# Fitting a nanobody to an S4 domain

The target is an RNA-binding S4 domain protein from the Terrabacteria group, possibly one domain of a longer chain. The site is mostly strands and loops.

Target sequence: MSQNLDNSSNRSFIKLDQFLKWQGLVQTGGEAKLRIKAGEILVNGEVETRRGRKLVSGDIVTVANLAYKVELN

Starting nanobody: EVQLVESGGGLVQPGRSLTLSCAASGFTVSTYLMGWYRQAPGKQRELVAAITAGQTVAADSVKGRFTISRDNAKNSIYLQMNSLRPEDTALYYCARIGSRRRGVDMVWGQGTQVTVSS

Predicted structure:
Amino acid sequence: MSQNLDNSSNRSFIKLDQFLKWQGLVQTGGEAKLRIKAGEILVNGEVETRRGRKLVSGDIVTVANLAYKVELN
Amino acid sequence: EVQLVESGGGLVQPGRSLTLSCAASGFTVSTYLMGWYRQAPGKQRELVAAITAGQTVAADSVKGRFTISRDNAKNSIYLQMNSLRPEDTALYYCARIGSRRRGVDMVWGQGTQVTVSS
């Protein structure tokens, strides 16, 4: 599990591409990049095309016909 | 023709409850990811809650207060809104969140206004 601190928000975060890998939704970072850039991923209901988008607890990621709430410690 | 028709909006006092309904036609709601979005004046539209086959998620801003549900027999989804606050004032949209290769396929309703005010 890979988590980082965002000094500007003082909260833990995970990058979108890392989150997709961690959840087992993609096998590689390259796959994550392709699907994100293709507009297949929503964050909080809006299309996200940046693979490095910082996700914090409470964010909702939509992939295919599934929705995942981000829960970080 | 695929359509989503929201109803149940209105003017309510803070602390009260309201139930929004969304009747779907042209497709089966249980086979799609469905959601409620809202848009307050001057703000971007945001996801409030979503429901899949057997799981739901809700935005932290409404967690514990709003509950999304589905009635397959009526081909409808609902949003139960409890403990309403002025900041919940918005136009509420029902949405079908479809996936397709290289993108998403969104279907939107017309919206129903919820106003929470003294």

Numbering is sequential along each chain rather than by an antibody scheme, and residues belong to the binder unless marked as the target's. Each round mutates the incumbent, the best design so far. All structures and outcomes are computed predictions, untested by experiment.

## CDR3 beside target E40 and L42

Problem: R101 grazes target E40, and V104 rests against target E40 and L42. Would R101->H with V104->A be worth keeping?

Solution: No, predicted binding declines sharply. No reliable pose emerges, so contacts cannot explain why. The starting design stays.

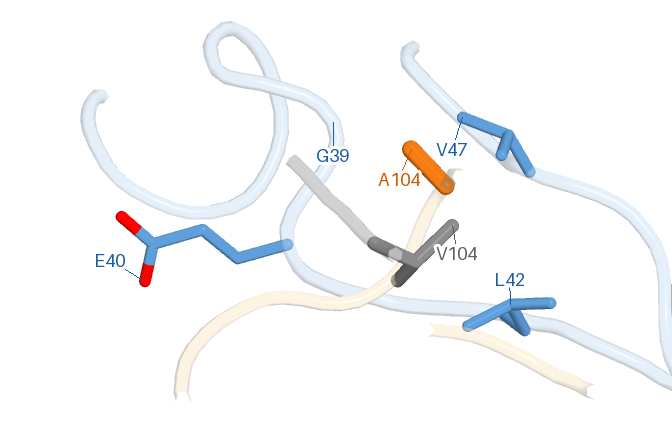
V104->A near target G39, E40 and L42, with the old side chain gray, the new orange and target residues blue. Here and below, any dashes link polar atoms that lie close in one sampled model; the text counts only contacts that most of the models share.

Problem: G98 brushes target N65, while M106 has no lasting contact. Is G98->T with M106->I enhancing, neutral or detrimental?

Solution: Enhancing, the model predicts, and both mutations enter the incumbent. T98 and I106 only skim target N65 and L42, respectively, but S99 gains hydrogen bonds to the backbone of target A64 and N65. The beta-branched newcomers may help indirectly, by shaping CDR3.

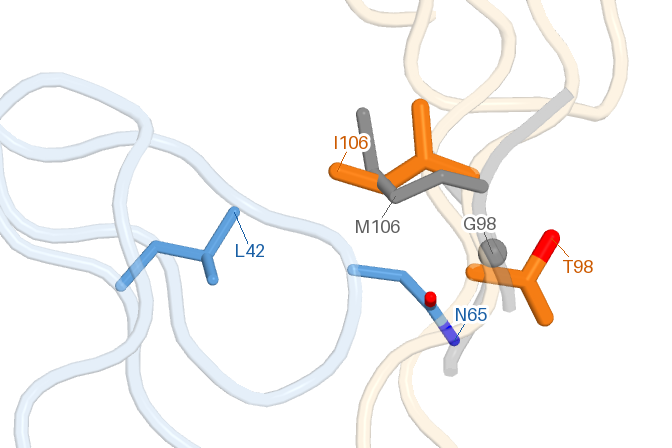
G98->T and M106->I near target L42 and N65.

## The CDRs across the target's loops and strands

Problem: T52 leans on target L66, T56 has no regular partner, and R102 contacts target A38 while its backbone hydrogen-bonds to target E40. Could T52->K, T56->A and R102->G cost the binder some grip?

Solution: No, the predicted grip tightens greatly, and all three carry forward. K52 hydrogen-bonds to the backbone of target N65, A56 stays free, and G102 keeps the bond to target E40. L33 and S99 gain packing, though some other contacts disappear. Lysine's reach and glycine's flexibility plausibly help, but their contributions cannot be separated.

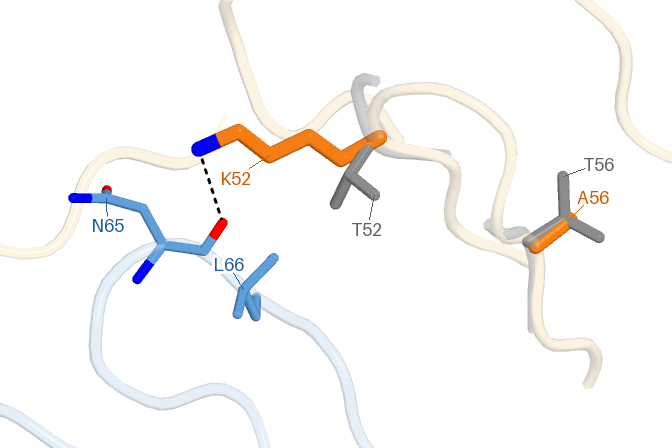
T52->K and T56->A with target N65 and L66.

Problem: A59 lightly touches target I60 and K69, and G103 skims target A38 through E40. How does A59->Y with G103->S look for binding?

Solution: Poor; modelled binding deteriorates badly, leaving no trustworthy pose. One or both positions may lack room for a larger residue.

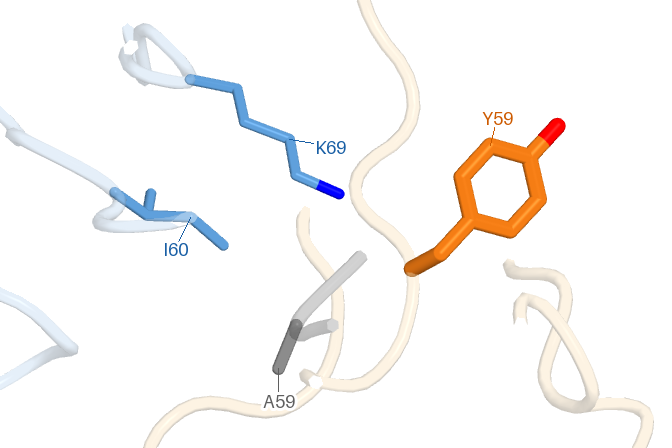
A59->Y laid onto the incumbent's pose, beside target I60 and K69.

Problem: L33 sits against target N65 through A67, G102 bonds to target E40, and G103 grazes that residue's loop. Is the L33->D, G102->D, G103->K variant an upgrade or a downgrade?

Solution: A large predicted downgrade, without a convincing pose. Burying a charge in place of leucine could be costly, as could putting aspartate near acidic target E40.

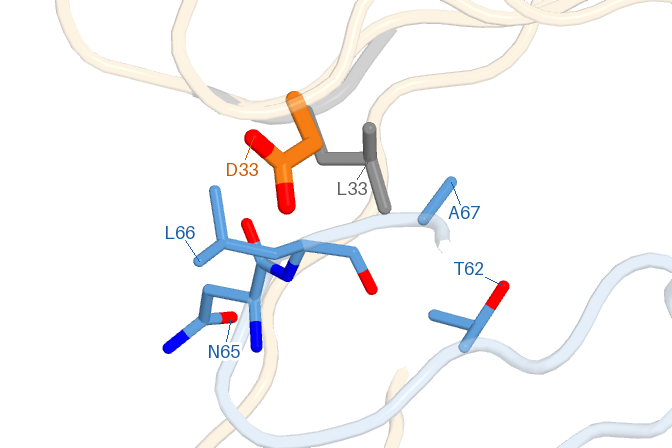
L33->D laid onto the incumbent's pose, near target T62, N65, L66 and A67.

## CDR2 along the target's K69 strand

Problem: The A58 backbone hydrogen-bonds to target K69, while D105 makes no persistent contact. Would A58->Y with D105->S be worth adopting?

Solution: No, computed binding falls steeply. Y58 loses that bond and merely brushes target I60 and K69. L47 and S99 lose packing, although V57 and V104 gain contacts, suggesting a shifted fit.

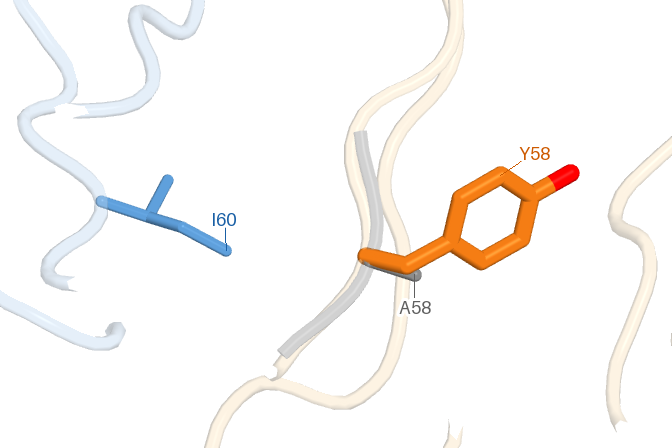
A58->Y beside target I60.

Problem: Q55 has no stable partner, A58 bonds to target K69, and R100 grazes target E40. How should Q55->G, A58->Y and R100->T be classified?

Solution: Strongly detrimental to predicted affinity. Y58 keeps the backbone bond this time, so its loss cannot explain both tyrosine results. Both variants lose S99's packing against target N65, a possible shared cause.

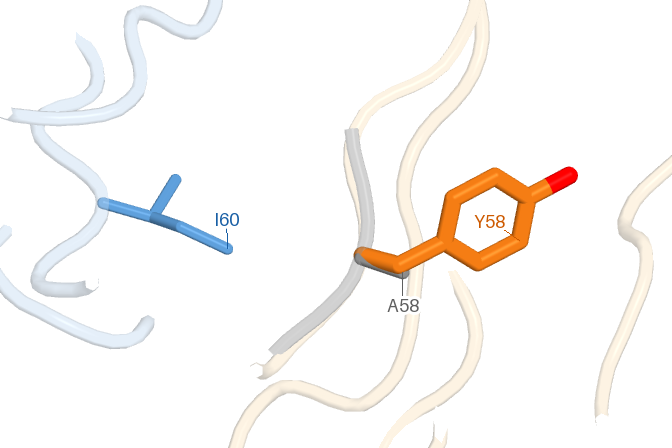
A58->Y with target I60.

## CDR3 and CDR2 around target E40 and N65

Problem: S99 nestles against target A64 and N65, hydrogen-bonding to the latter. R101 brushes target E40, and G102 bonds to it. Could S99->Q, R101->E and G102->S cost some grip?

Solution: Yes, the modelled grip loosens greatly. Q99 adds hydrogen bonds to target E40 and A64, but S102 loses its backbone bond. E101 may also repel target E40.

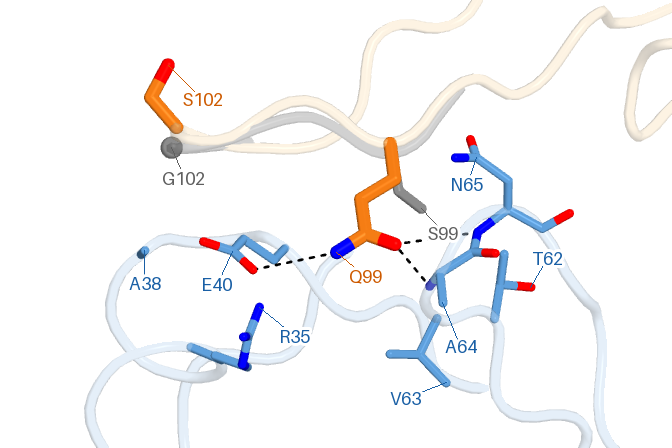
S99->Q and G102->S near target A38, E40, A64 and N65.

Problem: K52 bonds to target N65, A59 skims target I60 and K69, and G102 bonds to target E40. How do K52->S, A59->E and G102->R look?

Solution: Poor; expected binding is far weaker. S52 rests on target L66, apparently too short to make lysine's bond. E59 forms no salt bridge with target K69, while R102 retains its backbone bond.

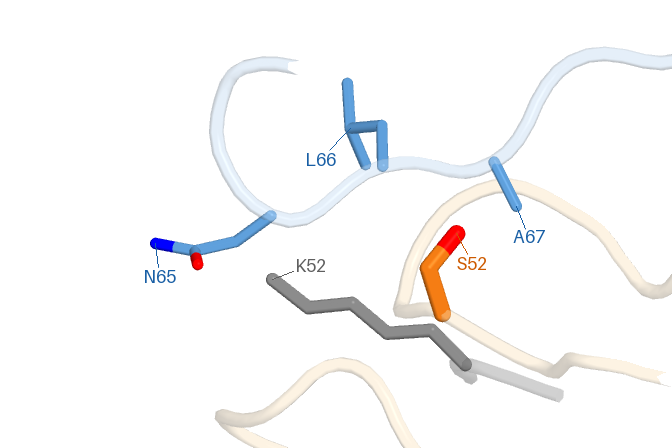
K52->S near target N65, L66 and A67.

Problem: G54 has no lasting contact, and G102 bonds to target E40. Is G54->R with G102->R an upgrade or a downgrade?

Solution: A major downgrade in the model. R54 finds no partner, R102 only grazes target A38 and E40, and L47 loses its packing against target G45. Either glycine may permit a loop shape that arginine disfavors.

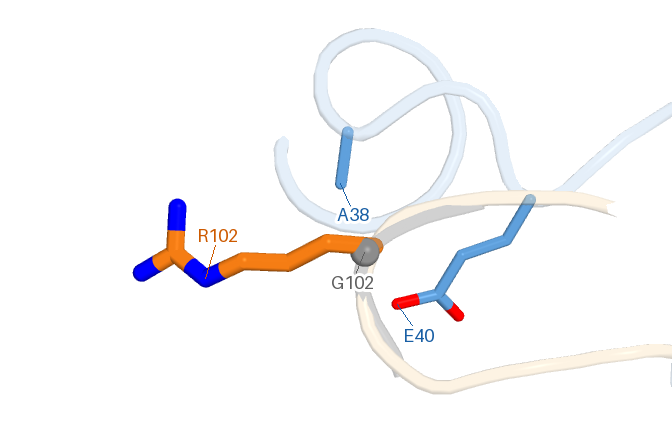
G102->R beside target A38 and E40.

Problem: K52 bonds to target N65, while R100 and I106 brush target E40 and L42, respectively. Would K52->R, R100->M and I106->T be worth keeping?

Solution: No, predicted binding drops a long way. R52 preserves the bond and adds packing, but T106 loses touch with the target, and L33 and S99 shed contacts. Those losses may outweigh the local gain.

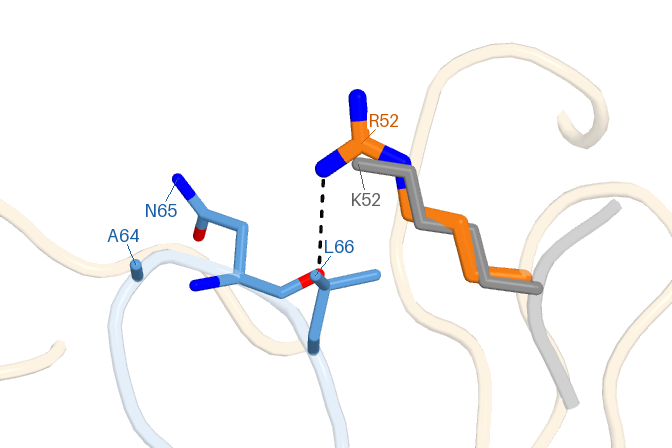
K52->R near target A64, N65 and L66.

Problem: K52 bonds to target N65, R100 skims target E40, and V104 covers target E40 and L42. Together, are K52->S, R100->T and V104->A enhancing, neutral or detrimental?

Solution: Detrimental, though the predicted loss is milder than the earlier ones. S52 drops the bond and S99 loses packing. A104 still meets target L42 and adds a backbone bond with target G39, perhaps softening the damage.

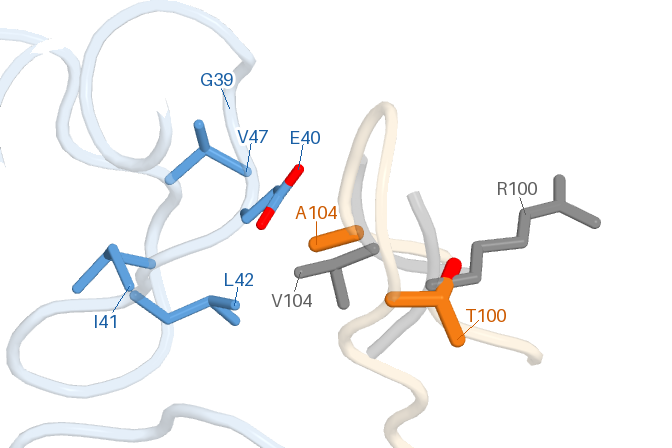
V104->A and R100->T near target G39, E40 and L42.

## Packing around target I60, T62 and L42

Problem: V57 lies against target I60, while K52 and G102 bond to target N65 and E40, respectively. Could K52->S, V57->L and G102->L cost some grip?

Solution: Yes, the computed grip loosens severely. L57 extends its packing to target A67, Y68 and K69, but the bond from position 52 disappears, along with S99's packing against target N65. The extra hydrophobic contact apparently cannot compensate.

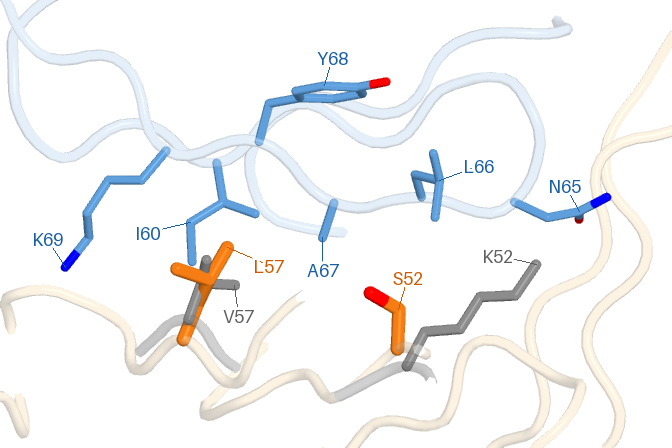
V57->L and K52->S near target I60 and N65 through K69.

Problem: I97 grazes target L42, T62 and N65, S99 engages target A64 and N65, and G103 skims target A38 through E40. How do I97->L, S99->Q and G103->D look?

Solution: Poor; predicted binding deteriorates greatly, even though Q99 hydrogen-bonds to the backbone of target E40 and T62 through N65. L33 loses its packing against target A67, and D103 may repel target E40, but the contacts offer no clear explanation.

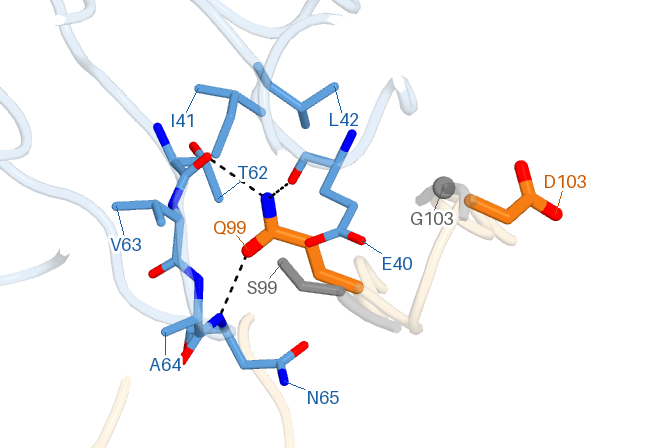
S99->Q and G103->D near target E40, L42 and T62 through N65.

Problem: S99 fits against target A64 and N65, and V104 against target E40 and L42. Is S99->Y with V104->K an upgrade or a downgrade?

Solution: A steep predicted downgrade, with no dependable pose. Tyrosine may crowd the interface, and lysine's charge may suit hydrophobic target L42 poorly.

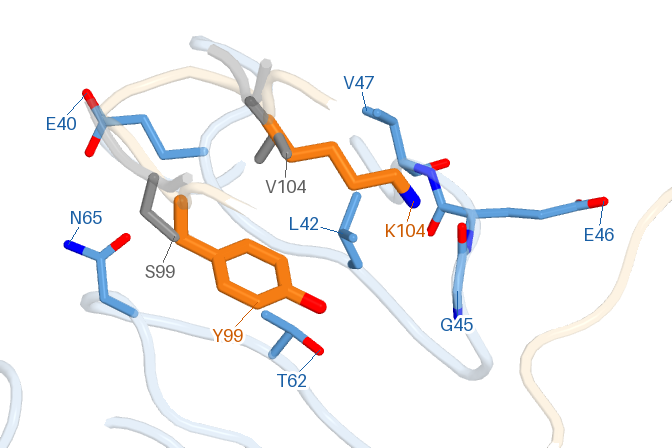
S99->Y and V104->K laid onto the incumbent's pose, near target E40, L42, T62 and N65.

Problem: L33 contacts target N65 through A67, R101 brushes target E40, and V104 rests on target E40 and L42. Would L33->Q, R101->Y and V104->M be worth adopting?

Solution: No, modelled binding declines heavily, and the binder's placement is uncertain. Both polar replacements of L33 share this fate, hinting at a hydrophobic preference, although neither is tested alone.

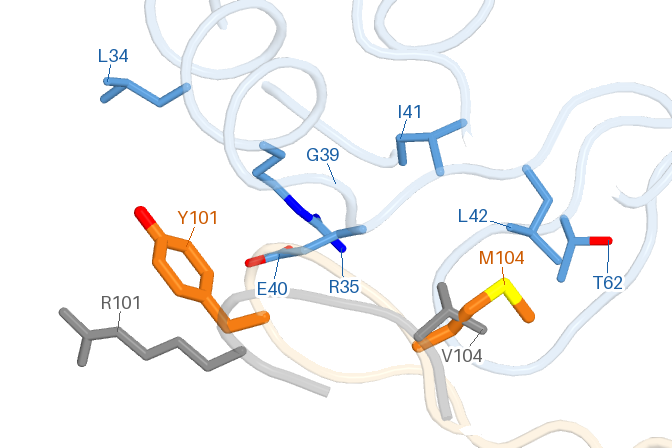
V104->M and R101->Y laid onto the incumbent's pose, near target R35, E40 and L42.

## What the target wants

The best design carries T52->K, T56->A, G98->T, R102->G and M106->I. It is predicted to bind far better than the start, with a confidently modelled interface.

Final sequence: EVQLVESGGGLVQPGRSLTLSCAASGFTVSTYLMGWYRQAPGKQRELVAAIKAGQAVAADSVKGRFTISRDNAKNSIYLQMNSLRPEDTALYYCARITSRRGGVDIVWGQGTQVTVSS

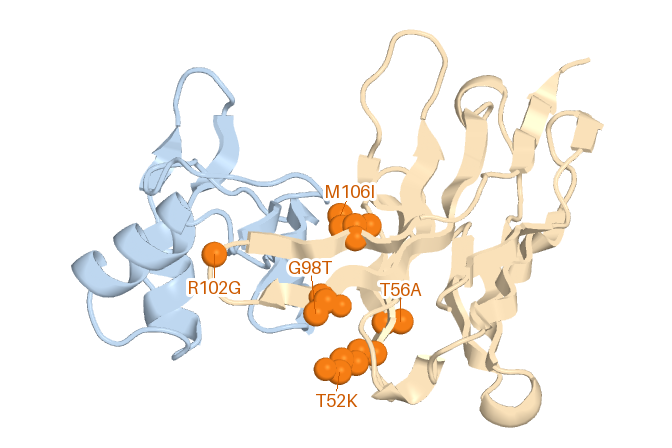
The final complex, with the target pale blue, the binder pale orange and mutated side chains as orange spheres.

The predictions favor backbone hydrogen bonds supported by modest hydrophobic packing. Long K52 and small, polar S99 bond to the backbone of target N65, with L33 packed alongside. Flexible G102 and compact A58 offer their own backbones to target E40 and K69, respectively. Valine suits position 104, against target E40 and L42, and position 57, against target I60. Beta-branched T98 and I106 are favored as a pair, perhaps for loop shape.

The framework contributes too, though these positions are never varied: Y37 and L47 meet target G45, and D60 forms a salt bridge with target K69.

The predictions disfavor variants with polar residues at 33, serine at 52, bulk at 58, 59 or 99, added acids near target E40, or replacements for G102, G103 and V104. Because every round combines mutations, these preferences are inferences. Extra contacts at one residue, as with Q99 or L57, are no guarantee of better predicted binding.